User: The target is cytochrome c-552 from Gammaproteobacteria.

Target sequence: MQKVVAERKQSINDLKIKVEDQLVHAHFEAKAALDAGATEAEMKPIQDDIRHAQWRWDLAIASHGIHMHAPEEGLRMLGTAMDKAADARTKLARLLATKGITHEIEIPDISTKEKAQQAIGLNMEQIKAEKQDFIKTVIPQWEEQARKNGLLSQ

Starting minibinder sequence: SKYPLFFKVLSKYAEKGLAEEVLDFVEDVAEKYGVGPFQVVSVLENFTEEEIIELIDDFIEENR

Computed backbone of the complex, before any changes:
């Protein structure tokens, strides 16, 4: 019977969808907090949580090999992503309440990934430009520091 | 297919239960240089597998 394999695949896919939903909410709630006047200091721990969750979700989507060779680690990564996204949203609900916003933040129609990316301001051309600057200016310094043990120095 | 060296290294650490530590390493470097974590991964593809493992192992030891 192949039921256990099908149930495990369904559970992994369900968790990916749940994490994605939490991240969408967190991004729009963070935008609402910024629009309501949240300071850099107030946003930093929230943005750190969102960044940690987003990185893990993006990596889990990109890495089919981990799910085959170390499925427990793949599920742990998604579990961490869920925990970080939920922590961000908890902090956001409290922060929004201090700004007088106690209603649920409205999520625009994001029926496609392109619409969602445009709605939250993702820009692939800016990401490519940042990579080019990183390559030209940081790689030579970082490679030298890494080989001379300078990258991880205190 | 994209970032084959990094995912090979990540899989090795994942089999040891250390995938989260590799993710933390990438995020730490990304924060230090003010770049996205996939930009860090792109740089790591220019290193040898042994160099990447040394960087990760040093990070893990420093953060014990």
């Amino acid at each position: 019977m192949q039921k256990v394999v099908a149930e495990r695949k369904q559970s992994i896919n369900d968790l990916k969808i749940k994490v994605e939903d939490q991240l969408v909410h967190a991004h729009f709630e963070a935008k609402a907090a910024l629009d309501a006047g949240a300071t850099e200091a107030e946003m930093k721990p929230i943005q750190d949580d969102i960044r940690h969750a987003q990185w893990r979700w993006d990596l889990a989507i990109a890495s089919h090999g981990i799910h085959m060779h170390a499925p427990e680690e793949g599920l742990r990564m998604l579990g961490t992503a869920m925990d970080k996204a939920a922590d961000a949203r908890t902090k956001l609900a409290r922060l929004l309440a201090t700004k007088g916003i106690t209603h649920e933040i409205e999520i625009p129609d994001i029926s496609t990934k392109e619409k969602a990316q445009q709605a939250i301001g993702l820009n692939m051309e800016q990401i490519k430009a940042e990579k080019q600057d990183f390559i030209k200016t940081v790689i030579p310094q970082w490679e030298e520091q890494a080989r001379k043990n300078g990258l991880l120095s205190q | 297919s994209k970032y084959p060296l990094f995912f090979k290294v990540l899989s090795k650490y994942a089999e040891k239960g250390l995938a989260e530590e590799v993710l933390d390493f990438v995020e730490d470097v990304a924060e230090k240089y003010g770049v996205g974590p996939f930009q860090v991964v792109s740089v790591l593809e220019n290193f040898t597998e042994e160099e990447i493992i040394e960087l990760i192992d040093d990070f893990i030891e420093e953060n014990r």

Expert: All structures and binding changes discussed here are computed predictions, not measurements.

User: What does A19L/Y33K do to the binder?

Expert: Predicted binding is greatly improved, making this the best design so far. In the binder's second helix, Leu19 keeps alanine's backbone hydrogen bond to target Glu73 and also reaches target Ile66 and Met77. Further along, Tyr33 lay against target Phe134, Val138 and Trp142, whereas Lys33 has no steady partner here. Better hydrophobic filling by leucine is plausible, but neither substitution can be credited alone.

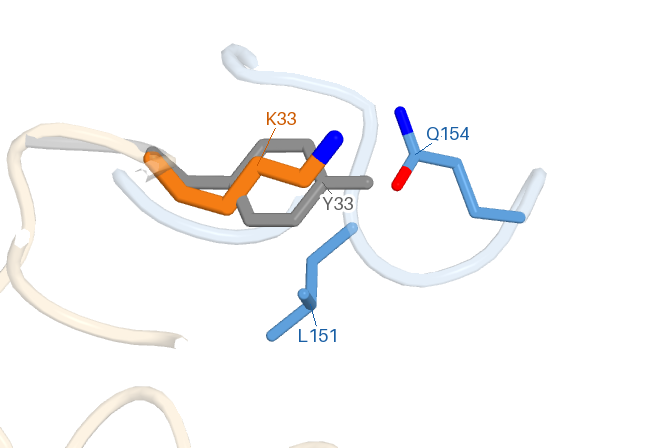
Y33K is shown near target Leu151 and Gln154, with the old side chain gray, the new one orange and target residues blue. Each close-up shows one of several predicted models, with close polar atoms joined by dashes; the text goes by what most predictions agree on, which may be fewer bonds.

User: What about L19F?

Expert: It underperforms the best design so far by a wide margin in silico. Phe19 still meets target Glu73 and Met77 but loses Ile66, and the backbone hydrogen bonds from binder positions 18 and 19 to Glu73 disappear. The rigid ring probably fits less well than leucine, which stays.

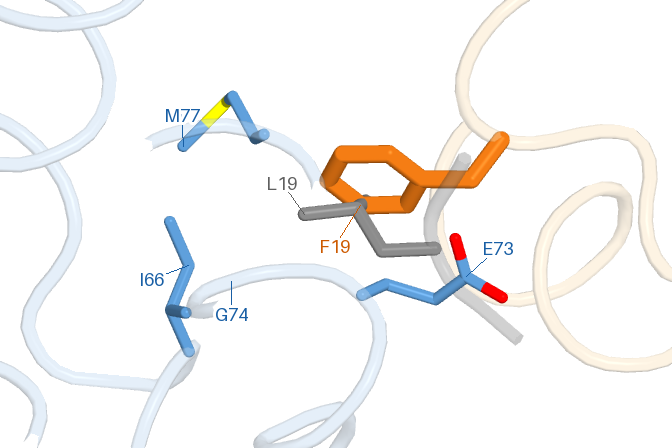
L19F is shown with target Ile66, Glu73, Gly74 and Met77.

User: How does E54F fare?

Expert: Predicted binding is essentially unchanged, so it is not kept. Glu54, in the binder's fourth helix, has no stable contact, while phenylalanine reaches target Gln145, Ala146, Asn149 and Leu151. These extra contacts, away from the main site, apparently add little.

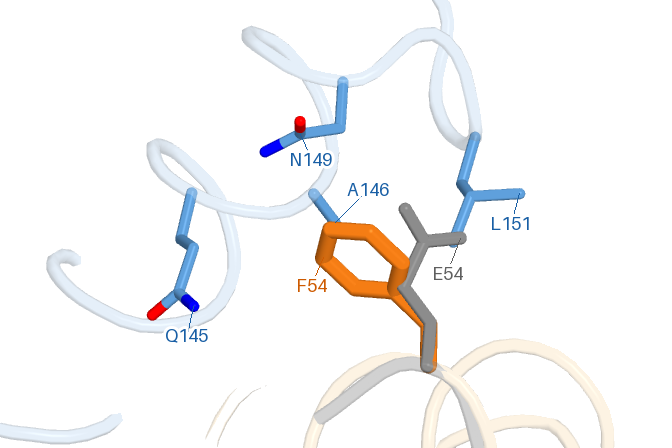
E54F is shown with target Gln145, Ala146, Asn149 and Leu151.

User: And L23K?

Expert: This variant is expected to be a much weaker binder. Leu23, in the binder's second helix, nestles among target Trp55, Arg56, Leu59 and Met77; with lysine, the binder cannot be placed reliably. Burying a positive charge in a largely hydrophobic pocket beside an arginine is probably costly.

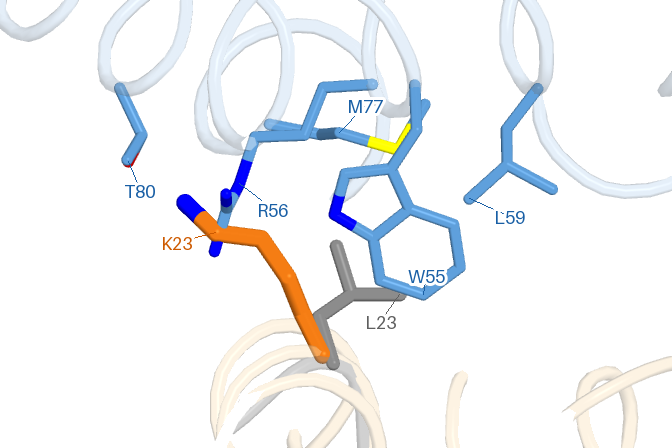
L23K is overlaid on the earlier pose, with target Trp55, Arg56, Leu59, Met77 and Thr80.

User: What happens with Q39E?

Expert: Predicted binding is improved, and this becomes the best design so far. Gln39, in the binder's third helix, has no lasting contact in the preceding design, and glutamate only grazes target Ile127 and Phe134. The contacts do not explain the gain.

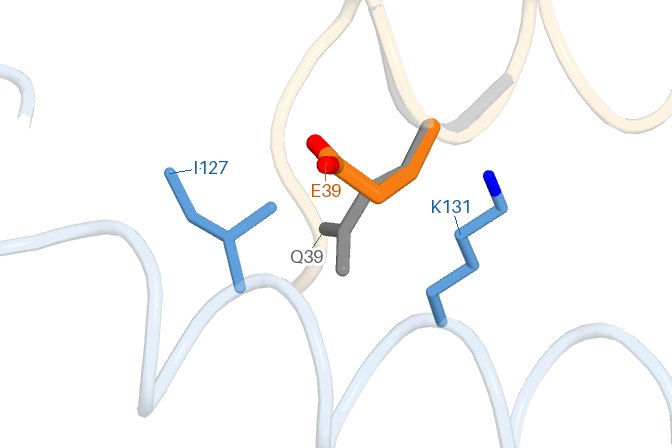
Q39E is shown with target Ile127 and Lys131.

User: How about L23S/N46H?

Expert: Predicted binding is sharply reduced. Binder Ser23 makes a backbone hydrogen bond to target Trp55 but gives up leucine's packing, and the binder shifts. In its third helix, His46 loses asparagine's faint contact with target Ile139. An underfilled pocket at position 23 is the likely cause, though the substitutions are not separated.

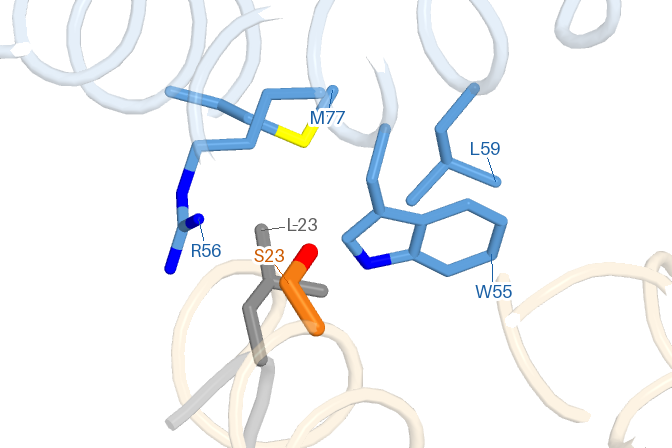
L23S is shown with target Trp55, Arg56, Leu59 and Met77.

User: What does L18K do?

Expert: It underperforms in silico. At this position in the binder's second helix, both residues make a backbone hydrogen bond to target Glu73, and binder Leu55 gains a contact with target Leu151. Nothing there accounts for the decline.

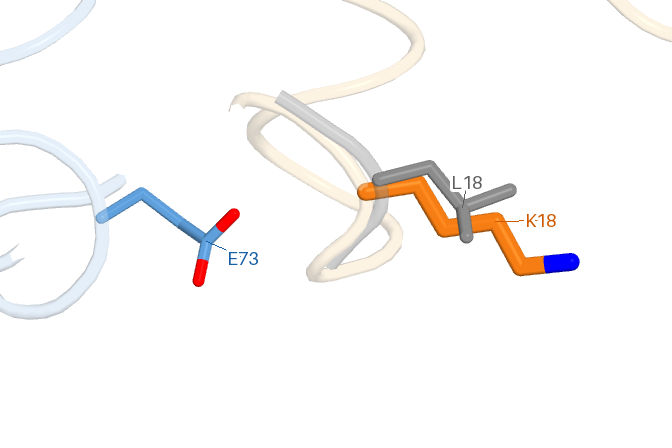
L18K is shown with target Glu73.

User: And K8S/V43P?

Expert: The variant is expected to be a weaker binder. Position 8, in the binder's first helix, has no steady contact either way. In the third helix, Val43 rests against target Phe134, Ile139 and Trp142, whereas proline meets Lys131 and Phe134. The salt bridge from binder Asp24 to target Arg56 also goes. Proline may distort the helix, but its effect is not isolated.

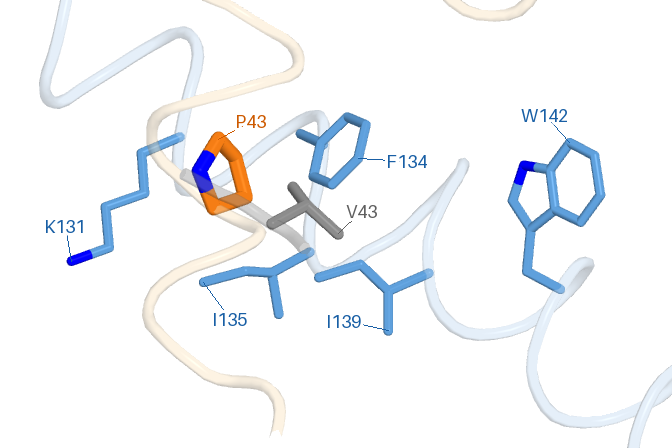
V43P is shown with target Lys131, Phe134, Ile135, Ile139 and Trp142.

User: What comes of K33V?

Expert: Predicted binding is greatly reduced, so Lys33 stays. In the model of the best design so far, this binder lysine now lies against target Phe134 and Val138, while valine only brushes Val138. Binder Glu27 also loses its hydrogen bond to target Trp55. Valine's shorter reach and lower helix propensity may both matter.

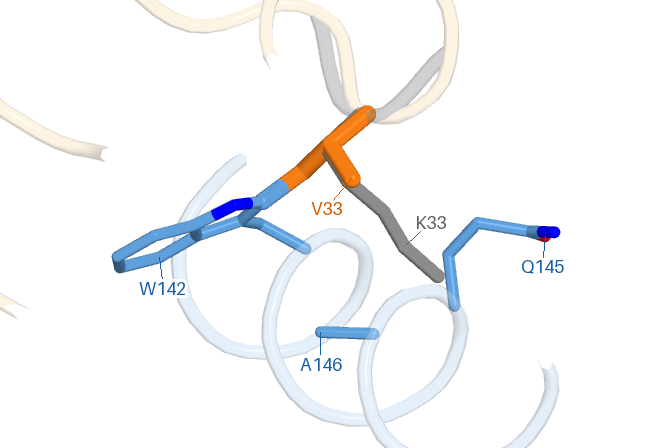
K33V is shown with target Trp142, Gln145 and Ala146.

User: How does E20W compare?

Expert: It underperforms heavily in silico. Glu20, in the binder's second helix, forms a salt bridge with target Arg56, hydrogen-bonds to Thr80 and lies against Arg76. With tryptophan, no dependable binding arrangement emerges. A bulky neutral ring seems ill suited to this positively charged patch.

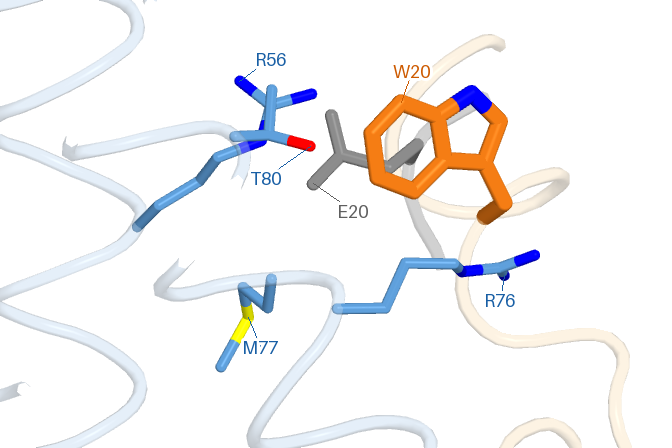
E20W is shown with target Arg56, Arg76, Met77 and Thr80.

User: What about G34K?

Expert: A much weaker binder is expected. Neither residue holds a contact with the target, so the interface offers no explanation. Gly34 sits in the loop between the binder's second and third helices, which may need a backbone shape that glycine adopts more easily.

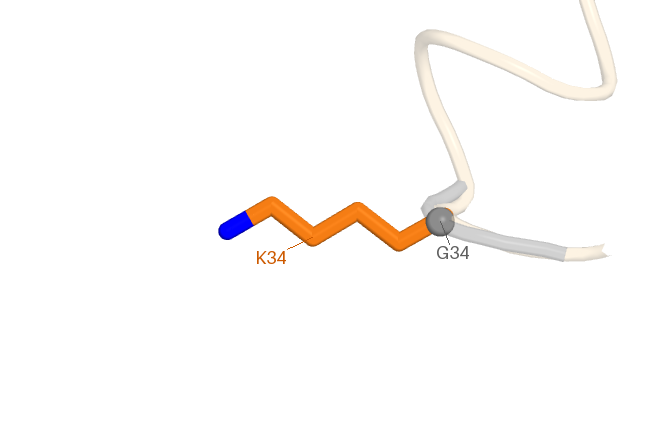
G34K is shown with no target residue close enough to draw.

User: What is the effect of P37E?

Expert: This variant outperforms the best design so far in silico and takes its place. Pro37, in the binder's third helix, sits against target Arg51 and Trp55. Glutamate preserves those contacts and adds a salt bridge to Arg51 and a hydrogen bond to target His52. The gain probably comes from matching their charge and polarity without sacrificing packing.

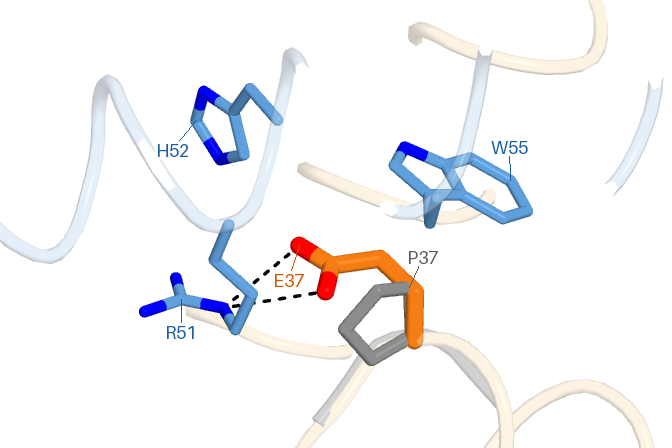
P37E is shown with target Arg51, His52 and Trp55.

User: And K2S/L23K?

Expert: Predicted binding is severely reduced. Lys2, in a loop at the binder's start, has no steady contact to lose, but Leu23 fills the pocket by target Trp55, and the variant has no reliable placement. This matches L23K alone, suggesting that lysine at 23 is enough to explain the loss.

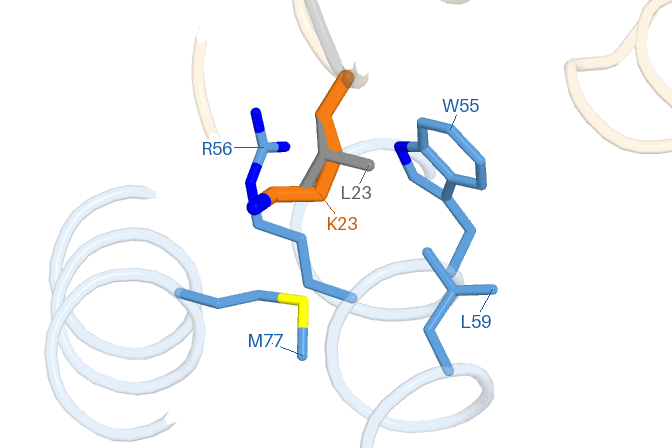
L23K is overlaid on the earlier pose, with target Trp55, Arg56, Leu59 and Met77.

User: How does L23Y/F38Y do?

Expert: In silico, it underperforms by a large margin. Binder Tyr23 touches the same target residues as leucine, but binder Leu19 loses target Ile66 and Met77, and binder Leu10 also loses Ile66. In the third helix, Phe38 lies against target Trp55, Asp58 and Leu59; tyrosine keeps Trp55 and hydrogen-bonds to Asp58 but loses Leu59. The larger, more polar side chains may disturb the surrounding fit, though neither can be blamed alone.

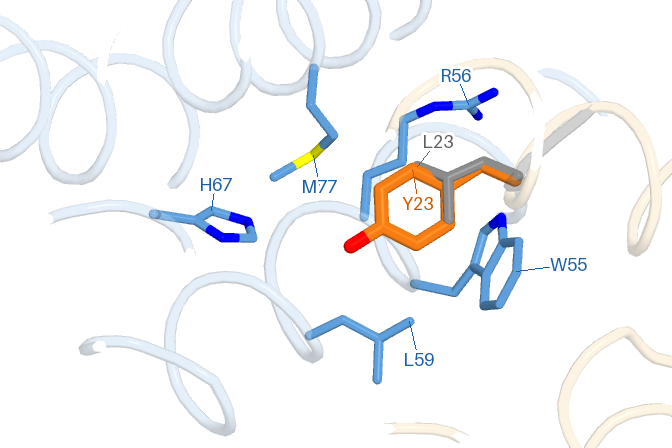
L23Y is shown with target Trp55, Arg56, Leu59, His67 and Met77.

User: What does K2S do by itself?

Expert: It leaves predicted binding about unchanged and is not carried forward. Neither lysine nor serine engages the target from this loop, which supports attributing the K2S/L23K loss to position 23.

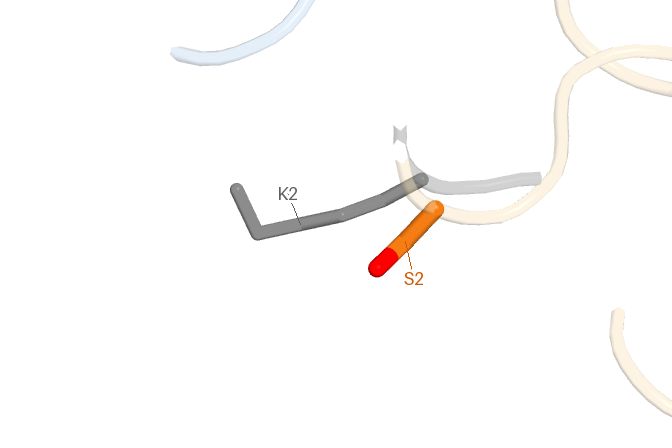
K2S is shown with no target residue near enough to draw.

User: What about Y3F/S42E?

Expert: The variant performs about the same in silico, so neither substitution is kept. Binder position 3, in the opening loop, has no stable contact with either ring. In the third helix, Ser42 has none in the best design so far, while Glu42 forms a salt bridge with target Lys131. That pairing may barely repay the cost of shedding water, although it is not tested alone.

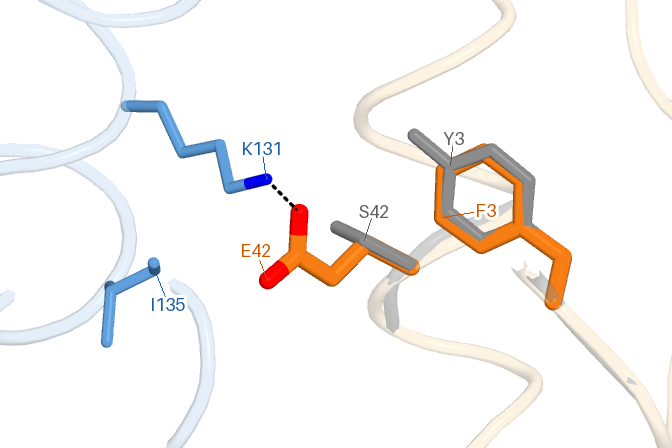
Y3F/S42E is shown with target Lys131 and Ile135.

User: Which design is best overall?

Expert: The one carrying A19L/Y33K/P37E/Q39E, which is expected to be a much stronger binder than the starting design.

Its sequence is: SKYPLFFKVLSKYAEKGLLEEVLDFVEDVAEKKGVGEFEVVSVLENFTEEEIIELIDDFIEENR

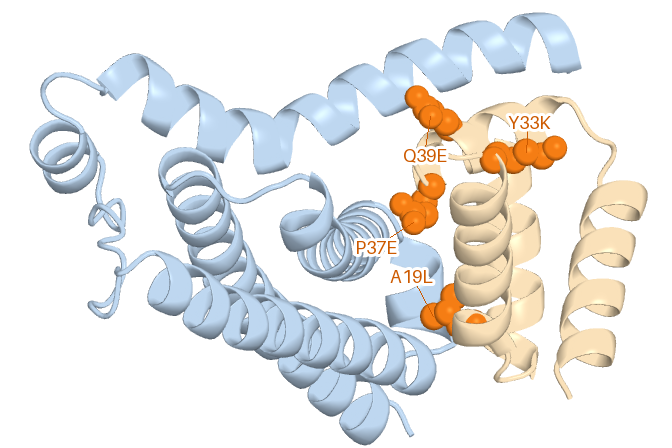
The whole final complex is shown with the target pale blue, the binder pale orange and the side chains changed by A19L/Y33K/P37E/Q39E as orange spheres.

User: What does this target want from a binder?

Expert: The predictions favor a closely fitted hydrophobic center covering target Trp55, Leu59, Ile66 and Met77. The binder supplies it with leucines at 19 and 23, supported by Phe7, Leu10 and Phe38, while its backbone at 18 and 19 hydrogen-bonds to target Glu73.

Around that center, they favor acidic side chains facing the target's basic ones: binder Glu20 and Glu27 with Arg56, Glu37 with Arg51, and Glu31 with Lys44. They also prefer binder Leu18, Gly34 and Glu39 to the alternatives tried, and lysine to valine at 33, for less certain reasons.

They disfavor lysine at 23, phenylalanine at 19 and tryptophan at 20. Serine or tyrosine at 23 and proline at 43 also look risky, though each appears only alongside another substitution. Variants adding outlying contacts through binder positions 42 or 54 bring no clear predicted gain.